The target is a cupin type-2 domain-containing protein from Solirubrobacterales, possibly a single domain of it: MHDLWLPGGVRTEIRLTGEDTAGAFTLLVDEAPPGWELPPHRHLVESETIHVTGGTMWLALGGEDERMEVPAGSTVHLPPGLLHAGGTAGDEPLERVVIFSPAGIEEFFAAIGQESQDAQIDGPELLRLAGEYGWEFS

The starting design is a 79-residue minibinder: RIRRRLRRTVRELLRRGWRVSIILTDDPERAKRAAEKVNPEALAIDLNAGPSPEEVLEAIRRRPRPGRAFVFVDWREAQ

The two are predicted to dock like this:
């Protein structure tokens, strides 16, 4: 298995690809360090289901500043188009199982991912790729 | 208004030891009925149906022990 590093130091492992699931979903596991945040965004194509397996995730919906905490053992399902932000709450690493449905997000992650935690991606290129794969940042 | 009720409901469930599945959907009533049929031991809450905070707390208290709770919300109202 090969680790893919996403922006912000998120170690990501694709466990099931679209080829494995006949296009139905992509399943991955990830680990994000304390302090990691993903700013408000929406997925125009995929639903996202997040099950927290370690640490605690914070989640904000609809551009709201108020956060709720989603600790290990809890799950969130986000349909396509819903604006949300999230990140690692507290000082423990955030560990998750994440399902995107339909499959295909692994192509975006492969395009933006790095083989090394320290490698950089050009910011304009990141935004261009996000648009190509149906991610919309606010 | 619904986002605050969601945060409050989730907080109370977590404080009382429940595992929570938060489901943003366009048909919370149908999703609740499906969850009750498939998983009758779980607590299923359709927030858009308007249970008061007191009604939610009473439903929690009637359960002998915490388990899995499903909280359904129409995502268009959570925007």
């Amino acid at each position: 298995m090969h680790d893919l590093w996403l922006p912000g130091g998120v170690r990501t492992e694709i466990r099931l690809t679209g080829e494995d699931t006949a296009g139905a979903f992509t399943l991955l596991v990830d680990e994000a360090p304390p302090g990691w945040e993903l700013p408000p965004h929406r997925h125009l194509v995929e639903s996202e289901t997040i099950h927290v397996t370690g640490g605690t995730m914070w989640l904000a919906l609809g551009g709201e500043d108020e956060r709720m905490e989603v600790p290990a053992g809890s799950t969130v399902h986000l349909p396509p188009g819903l604006l949300h932000a999230g990140g690692t709450a507290g000082d423990e690493p955030l560990e998750r199982v994440v399902i995107f449905s339909p499959a295909g997000i692994e192509e975006f992650f492969a395009a933006i991912g790095q083989e090394s935690q320290d490698a950089q991606i050009d910011g304009p290129e990141l935004l261009r790729l996000a648009g190509e794969y149906g991610w919309e940042f606010s | 208004r619904i986002r605050r009720r969601l945060r409050r409901t989730v907080r109370e469930l977590l404080r009382r030891g429940w595992r929570v599945s938060i489901i943003l959907t366009d048909d919370p009533e149908r999703a609740k009925r499906a969850a009750e049929k498939v998983n009758p031991e779980a607590l299923a809450i359709d927030l858009n149906a308007g249970p008061s905070p007191e009604e939610v707390l009473e439903a929690i208290r009637r359960r002998p022990r915490p388990g899995r709770a499903f909280v359904f919300v129409d995502w268009r109202e959570a925007q």

The site centers on the target's strand around Thr75, Val76 and His77, which pairs with the binder's first strand through backbone hydrogen bonds from Val20 and Ile22, then Leu24. The binder's first helix lies alongside, with Arg3 and Arg7 forming salt bridges to target Glu64, Leu6 resting on target Met68, and Leu14 on target Pro71. From the binder's C-terminal loop, Trp75 and Gln79 reach target Leu82.

All structures and binding effects here are model predictions, not experimental findings. Each variant is built on and compared with the best design so far, called the reference. Swaps always refer to the binder.

## Variant 1: positions 21 and 79

p.Ser21Gln + p.Gln79Ser underperforms the starting design by a wide margin in silico. On the first strand, Gln21 hydrogen-bonds to target Thr75, which serine only grazed. In the C-terminal loop, however, Ser79 loses glutamine's contact with target Leu82, and binder Arg3 and Arg68 let go of target Leu61 and Gly73, respectively. The new bond apparently cannot cover these losses, though neither swap is tested alone.

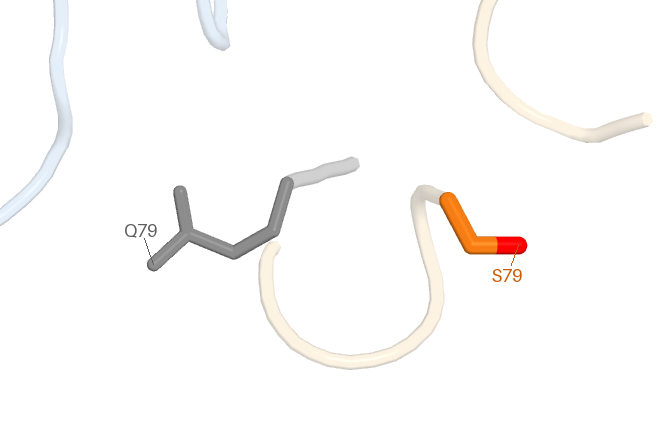
p.Gln79Ser with the old binder laid onto the new pose, old side chain gray and new orange; target residues, blue in these close-ups, are too distant to appear here. Here and below, any dashes link polar atoms that lie close in one sampled model; the text goes by what most predictions agree on, which may be fewer bonds.

## Variant 2: position 48

p.Asn48Lys ranks worse. This loop position has no lasting contact with the target as either residue. Binder Arg3 slips off target Leu61, but the contacts do not show why a remote swap would cause that.

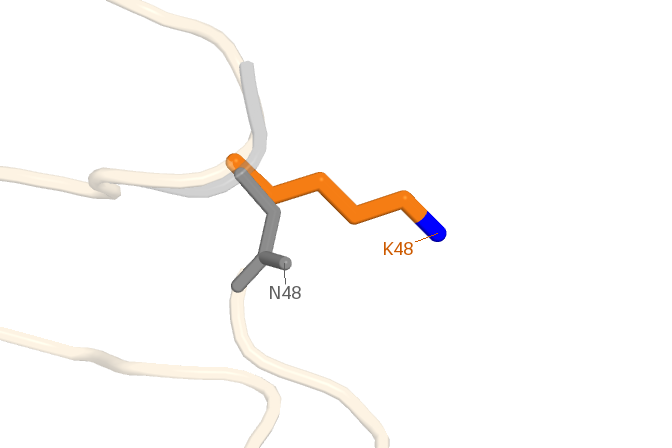
p.Asn48Lys, with no target residue near enough to draw.

## Variant 3: positions 23 and 68

p.Ile23Leu + p.Arg68Tyr is predicted to be harmful. Leu23, on the pairing strand, sits against target His77 just as isoleucine did. On the third strand, Tyr68 gives up arginine's hydrogen bond to the backbone of target Gly73 and merely brushes target Thr75. Binder Trp75 also leaves target Leu82. Those losses may matter, as may leucine's lower preference for strands.

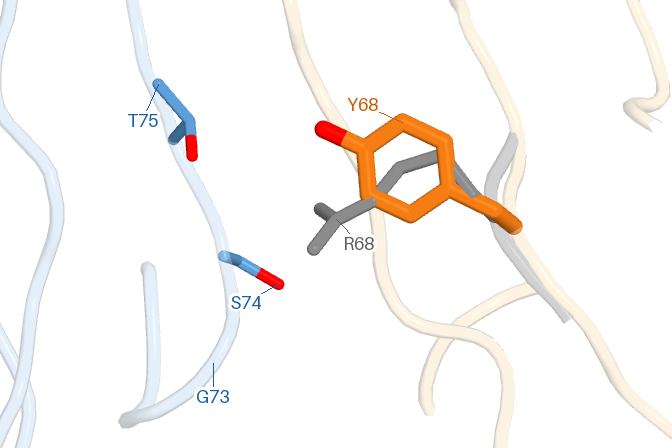
p.Arg68Tyr beside target Gly73, Ser74 and Thr75.

## Variant 4: positions 3 and 22

With p.Arg3Pro + p.Ile22Val, the design ranks far worse. Pro3 still touches target Glu64 but has no charge for a salt bridge and misses target Leu61. Binder Arg7 loses its bridge to Glu64 too. Val22 keeps the strand pairing but, one carbon shorter, no longer reaches target Met68 or Val76. Binder Trp75 shifts from target Pro79 toward Leu61 and Gly62. Lost charge pairing and lost packing could both contribute.

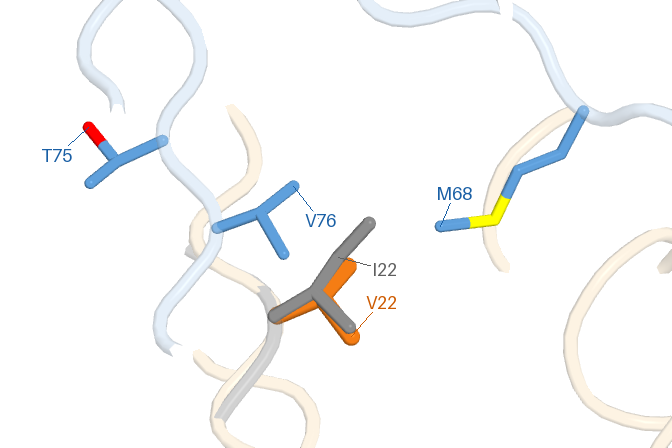
p.Ile22Val with target Met68, Thr75 and Val76.

## Variant 5: position 1

p.Arg1Asp outperforms the reference in silico and is carried forward. The N-terminal arginine had no stable target contact, and Asp1 lies near target Glu64, a like-charge pairing that should be unfavorable. Binder Arg3, though, gains a hydrogen bond to the backbone of target Gly62. Aspartate often stabilizes the start of a helix, so it may help by steadying this arginine-rich one.

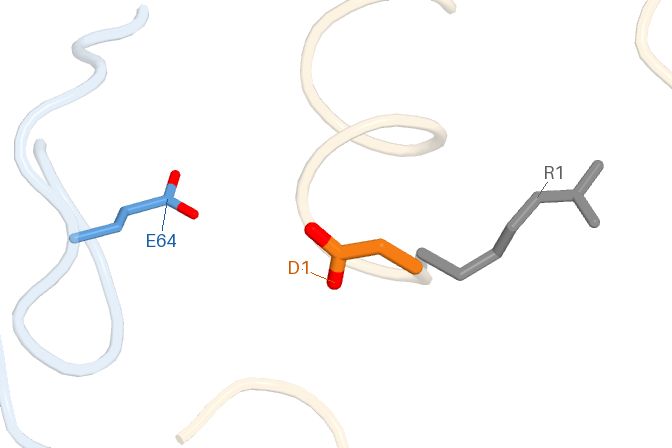
p.Arg1Asp near target Glu64.

## Variant 6: positions 1 and 14

p.Asp1Leu + p.Leu14Val underperforms in silico. Leu1 removes the like-charge pairing without making a contact of its own, and binder Arg3 loses its bond to target Gly62. Val14 still meets target Pro71, although valine suits a helix less well than leucine. Either swap could be unsettling the first helix.

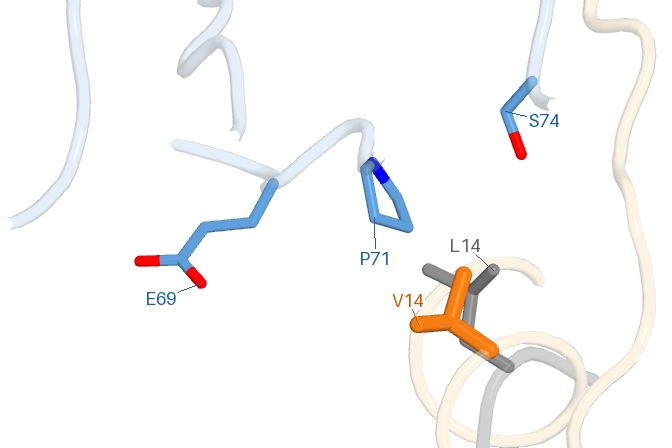
p.Leu14Val with target Glu69, Pro71 and Ser74.

## Variant 7: position 79

The model ranks p.Gln79Ile worse. In the current reference, Gln79 only skims target Arg42, Gly62, Gly81 and Leu82. Isoleucine settles against Leu82, while binder Arg3 loses target Leu61. Hydrophobic contact alone seems insufficient at this loop position, where the target also offers polar backbone groups.

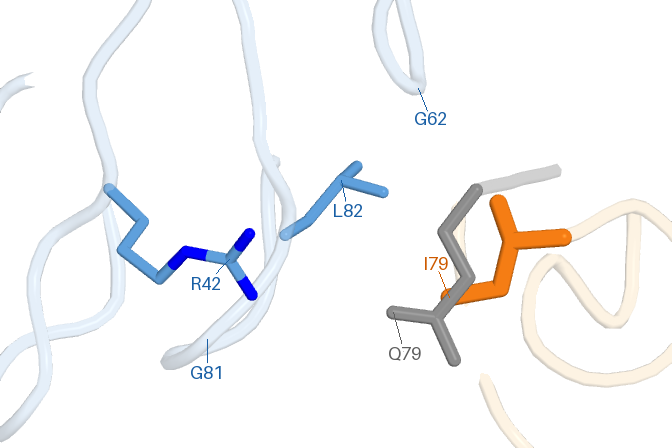
p.Gln79Ile among target Arg42, Gly62, Gly81 and Leu82.

## Variant 8: positions 24 and 79

p.Leu24Phe + p.Gln79Asn is predicted to be helpful, and both swaps enter the reference. Phe24 retains leucine's backbone bond to target His77 and its contacts with Pro79 and Leu82, and the larger ring also reaches target Leu61, Val76 and Leu78. Asn79 lies against Leu82 while hydrogen-bonding to the backbone of target Gly81 and Leu83. Binder Trp75 picks up Gly81, though Arg3 loses its Gly62 bond. A better-filled hydrophobic patch and a well-placed amide are both plausible reasons, and the credit cannot be divided.

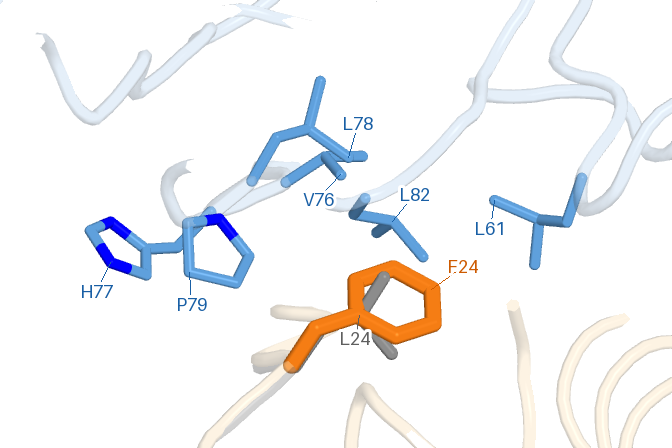
p.Leu24Phe against target Leu61, Val76, His77, Leu78, Pro79 and Leu82.

## Variant 9: positions 7 and 22

A large drop in ranking follows p.Arg7Glu + p.Ile22Val. Glu7 keeps target Met68 but loses the salt bridge to Glu64 and the contact with Glu66, as expected of an acid facing an acidic loop. Val22 again falls short of target Val76, and binder Trp75 leaves target Gly81. A new salt bridge from binder Arg4 to Glu66 does not appear to compensate.

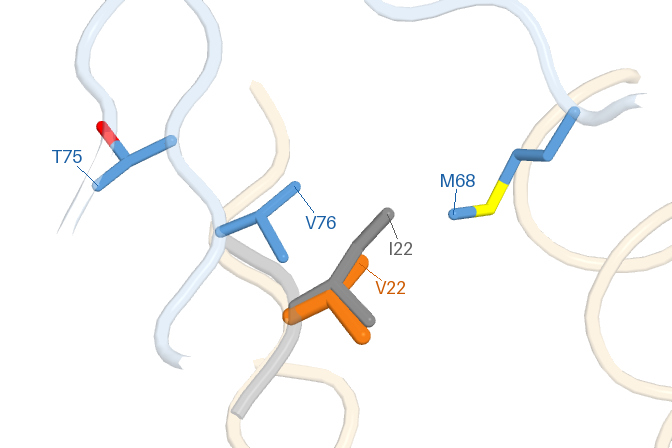
p.Ile22Val in the updated reference, with target Met68, Thr75 and Val76.

## Variant 10: position 38

p.Val38Leu is predicted to be harmless but ranks about the same, so it is not kept. Neither residue engages the target from this spot in the second helix. Binder Arg19 and Arg68 both lose target Gly73, which suggests those peripheral contacts are dispensable.

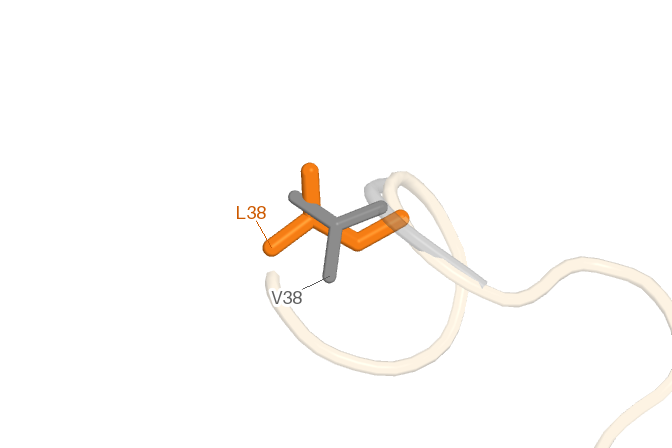
p.Val38Leu, with no target residue in range.

## Variant 11: position 6

In silico, p.Leu6Tyr underperforms badly. Tyrosine still contacts target Met68, but binder Arg3 loses target Leu61, and Arg19 and Arg68 lose target Gly73. Since the Gly73 losses were tolerated in variant 10, a likelier explanation is that the bulky, polar-tipped ring fits poorly between helix and target.

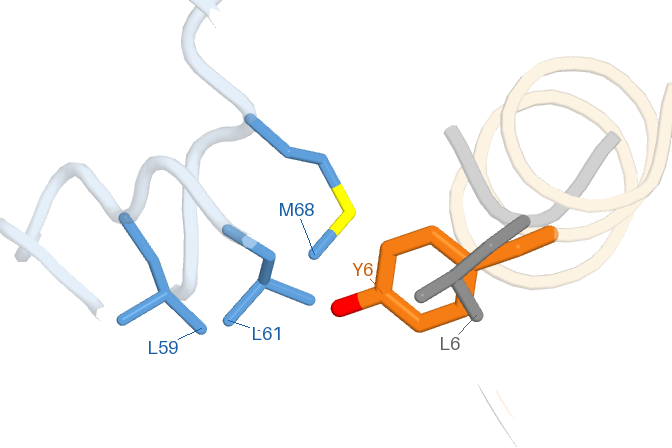
p.Leu6Tyr next to target Leu59, Leu61 and Met68.

## Variant 12: positions 6 and 79

p.Leu6Ala + p.Asn79Arg ranks much worse. Alanine is too short to reach target Met68, and Arg79 keeps neither asparagine's backbone hydrogen bonds nor its contact with target Leu82. Binder Arg3 and Trp75 also come away from target Leu61 and Gly81, respectively. Both swaps remove contacts, so either could explain the drop.

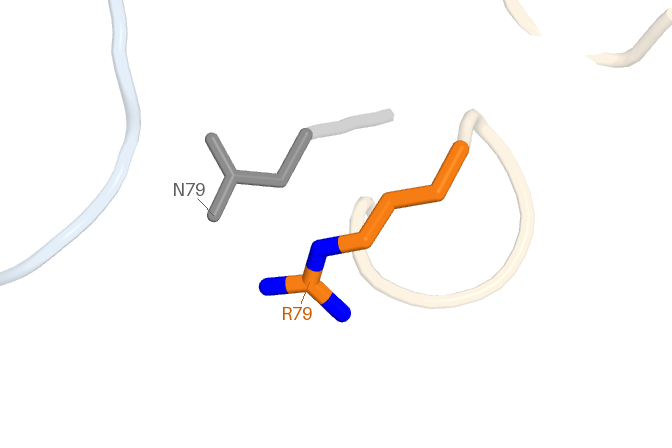
p.Asn79Arg with the old binder laid onto the new pose and no target residue close enough to show.

## Variant 13: position 29

p.Glu29Ala leaves the ranking essentially unchanged, and the reference stands. This second-helix position holds no target contact before or after, and the interface is undisturbed.

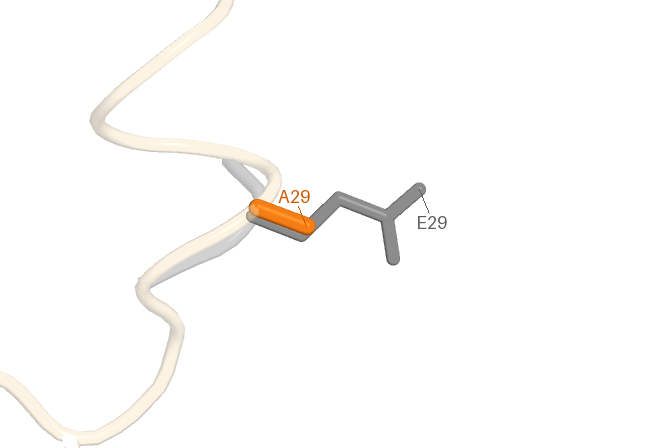
p.Glu29Ala, with no nearby target residue to draw.

## Variant 14: positions 3 and 22

p.Arg3Val + p.Ile22Tyr is predicted to be very harmful. Val3 loses all of arginine's contacts, including target Leu61 and the Glu64 salt bridge, and binder Trp75 loses target Gly81. Tyr22 keeps the strand pairing and target Val76, adding contact with Val70 and a hydrogen bond to the backbone of Glu69. Losing Arg3 may outweigh those gains, but tyrosine cannot be judged separately.

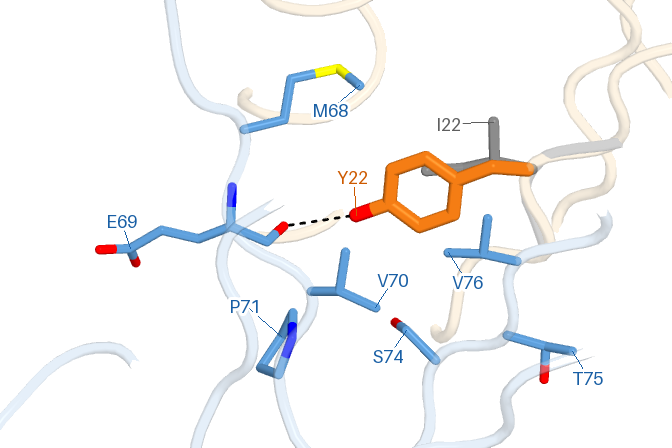
p.Ile22Tyr amid target Met68, Glu69, Val70, Pro71 and Val76.

## Variant 15: positions 37 and 53

p.Lys37Arg + p.Pro53Leu ranks better and becomes the reference. The positions lie in the second and third helices, and neither holds a target contact before or after. The interface does not explain the gain; an effect on the binder's own fold is possible.

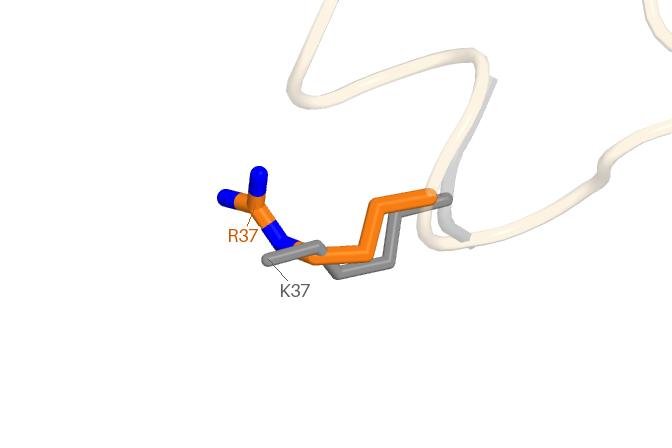
p.Lys37Arg, too far from the target for any of its residues to be drawn.

## Variant 16: positions 7 and 78

The prediction for p.Arg7Pro + p.Ala78Val is harmful. Pro7 stays against target Glu66 and Met68 but forfeits the Glu64 salt bridge, and proline tends to distort a helix. Binder Arg3 moves off target Leu61 and pairs with Asp65. In the C-terminal loop, Val78 presses on Leu61, which alanine only grazed, apparently without offsetting the changes along the helix.

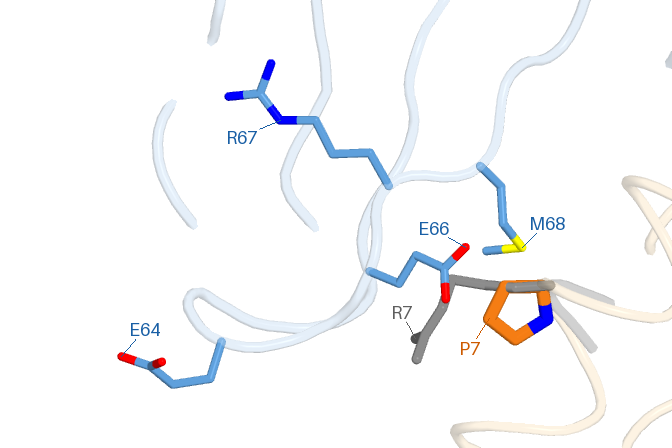
p.Arg7Pro facing target Glu64, Glu66, Arg67 and Met68.

## Variant 17: positions 1 and 6

p.Asp1Glu + p.Leu6Ile underperforms the reference in silico. Glu1 no longer sits near target Glu64, and Ile6 still touches target Met68, so the contacts offer little explanation. Glutamate caps helices less well than aspartate, and beta-branched isoleucine favors them less than leucine, so either might contribute.

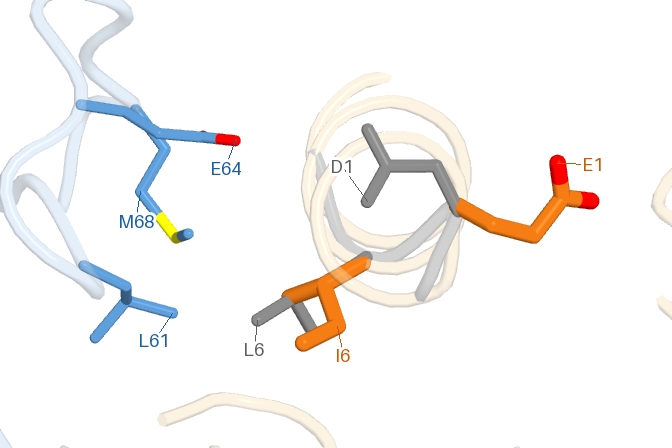
p.Asp1Glu + p.Leu6Ile with target Leu61, Glu64 and Met68.

## Variant 18: positions 14 and 78

p.Leu14Asp + p.Ala78Val ranks far worse. Asp14 remains against target Pro71, placing a charge on a nonpolar ring. Val78 contacts target Leu61 and adds a backbone hydrogen bond to Gly62. The helix contacts rearrange: binder Arg3 loses its Glu64 salt bridge and trades packing on Leu61 for a bond to its backbone, Arg7 gains a bridge to target Glu66, and Asp1 ends up near Glu66 as well. The charge at 14 is a reasonable suspect, but Val78 might also displace Arg3, which leaves Leu61's side chain in both variants carrying it.

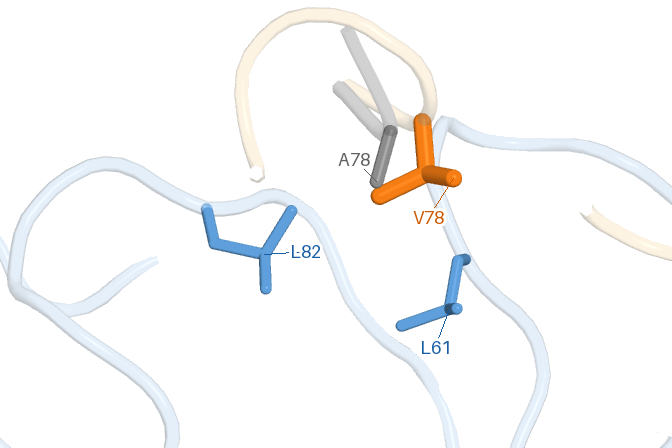
p.Ala78Val beside target Leu61 and Leu82.

## What this target wants

The best design is variant 15, carrying p.Arg1Asp + p.Leu24Phe + p.Lys37Arg + p.Pro53Leu + p.Gln79Asn. It ranks far better than the start in silico, and its interface is predicted with confidence.

Its sequence is: DIRRRLRRTVRELLRRGWRVSIIFTDDPERAKRAAERVNPEALAIDLNAGPSLEEVLEAIRRRPRPGRAFVFVDWREAN

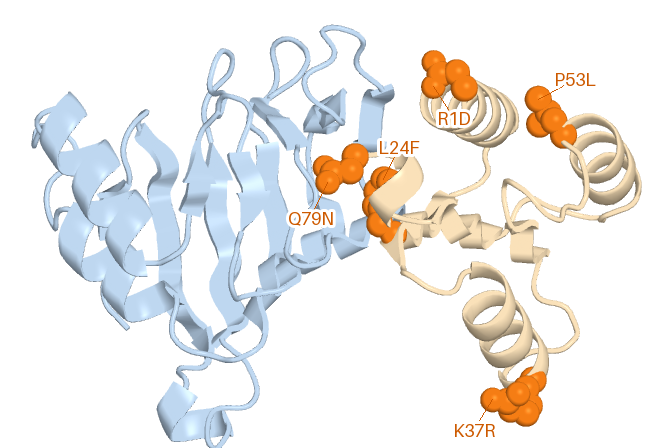
The whole final complex, target pale blue and binder pale orange, with side chains that differ from the start as orange spheres.

The predictions favor a binder strand that pairs with target Thr75 and His77 through positions 20, 22 and 24. They favor isoleucine at 22 against target Val76, and phenylalanine at 24 across the hydrophobic patch of target Leu61, Val76, Leu78, Pro79 and Leu82. Beside it, binder Trp75 covers target Pro79 and Leu82, while a short amide at 79 bonds to the target loop's backbone.

On the first helix, they favor arginines at 3 and 7 for target Glu64, leucine at 6 for target Met68, leucine at 14 for target Pro71, and aspartate just ahead of the helix. Arg37 and Leu53 are favored as a pair, for reasons the contacts leave open.

The clearest things to avoid, each tested alone, are tyrosine at 6, isoleucine at 79 and lysine at 48. Combined swaps also argue, less directly, against replacing Arg3 or Arg7, shrinking position 6 or 22, putting an acid at 14, or using valine at 78. Every variant in which binder Arg3 stops packing against target Leu61 ranks worse, so the predictions favor preserving that contact.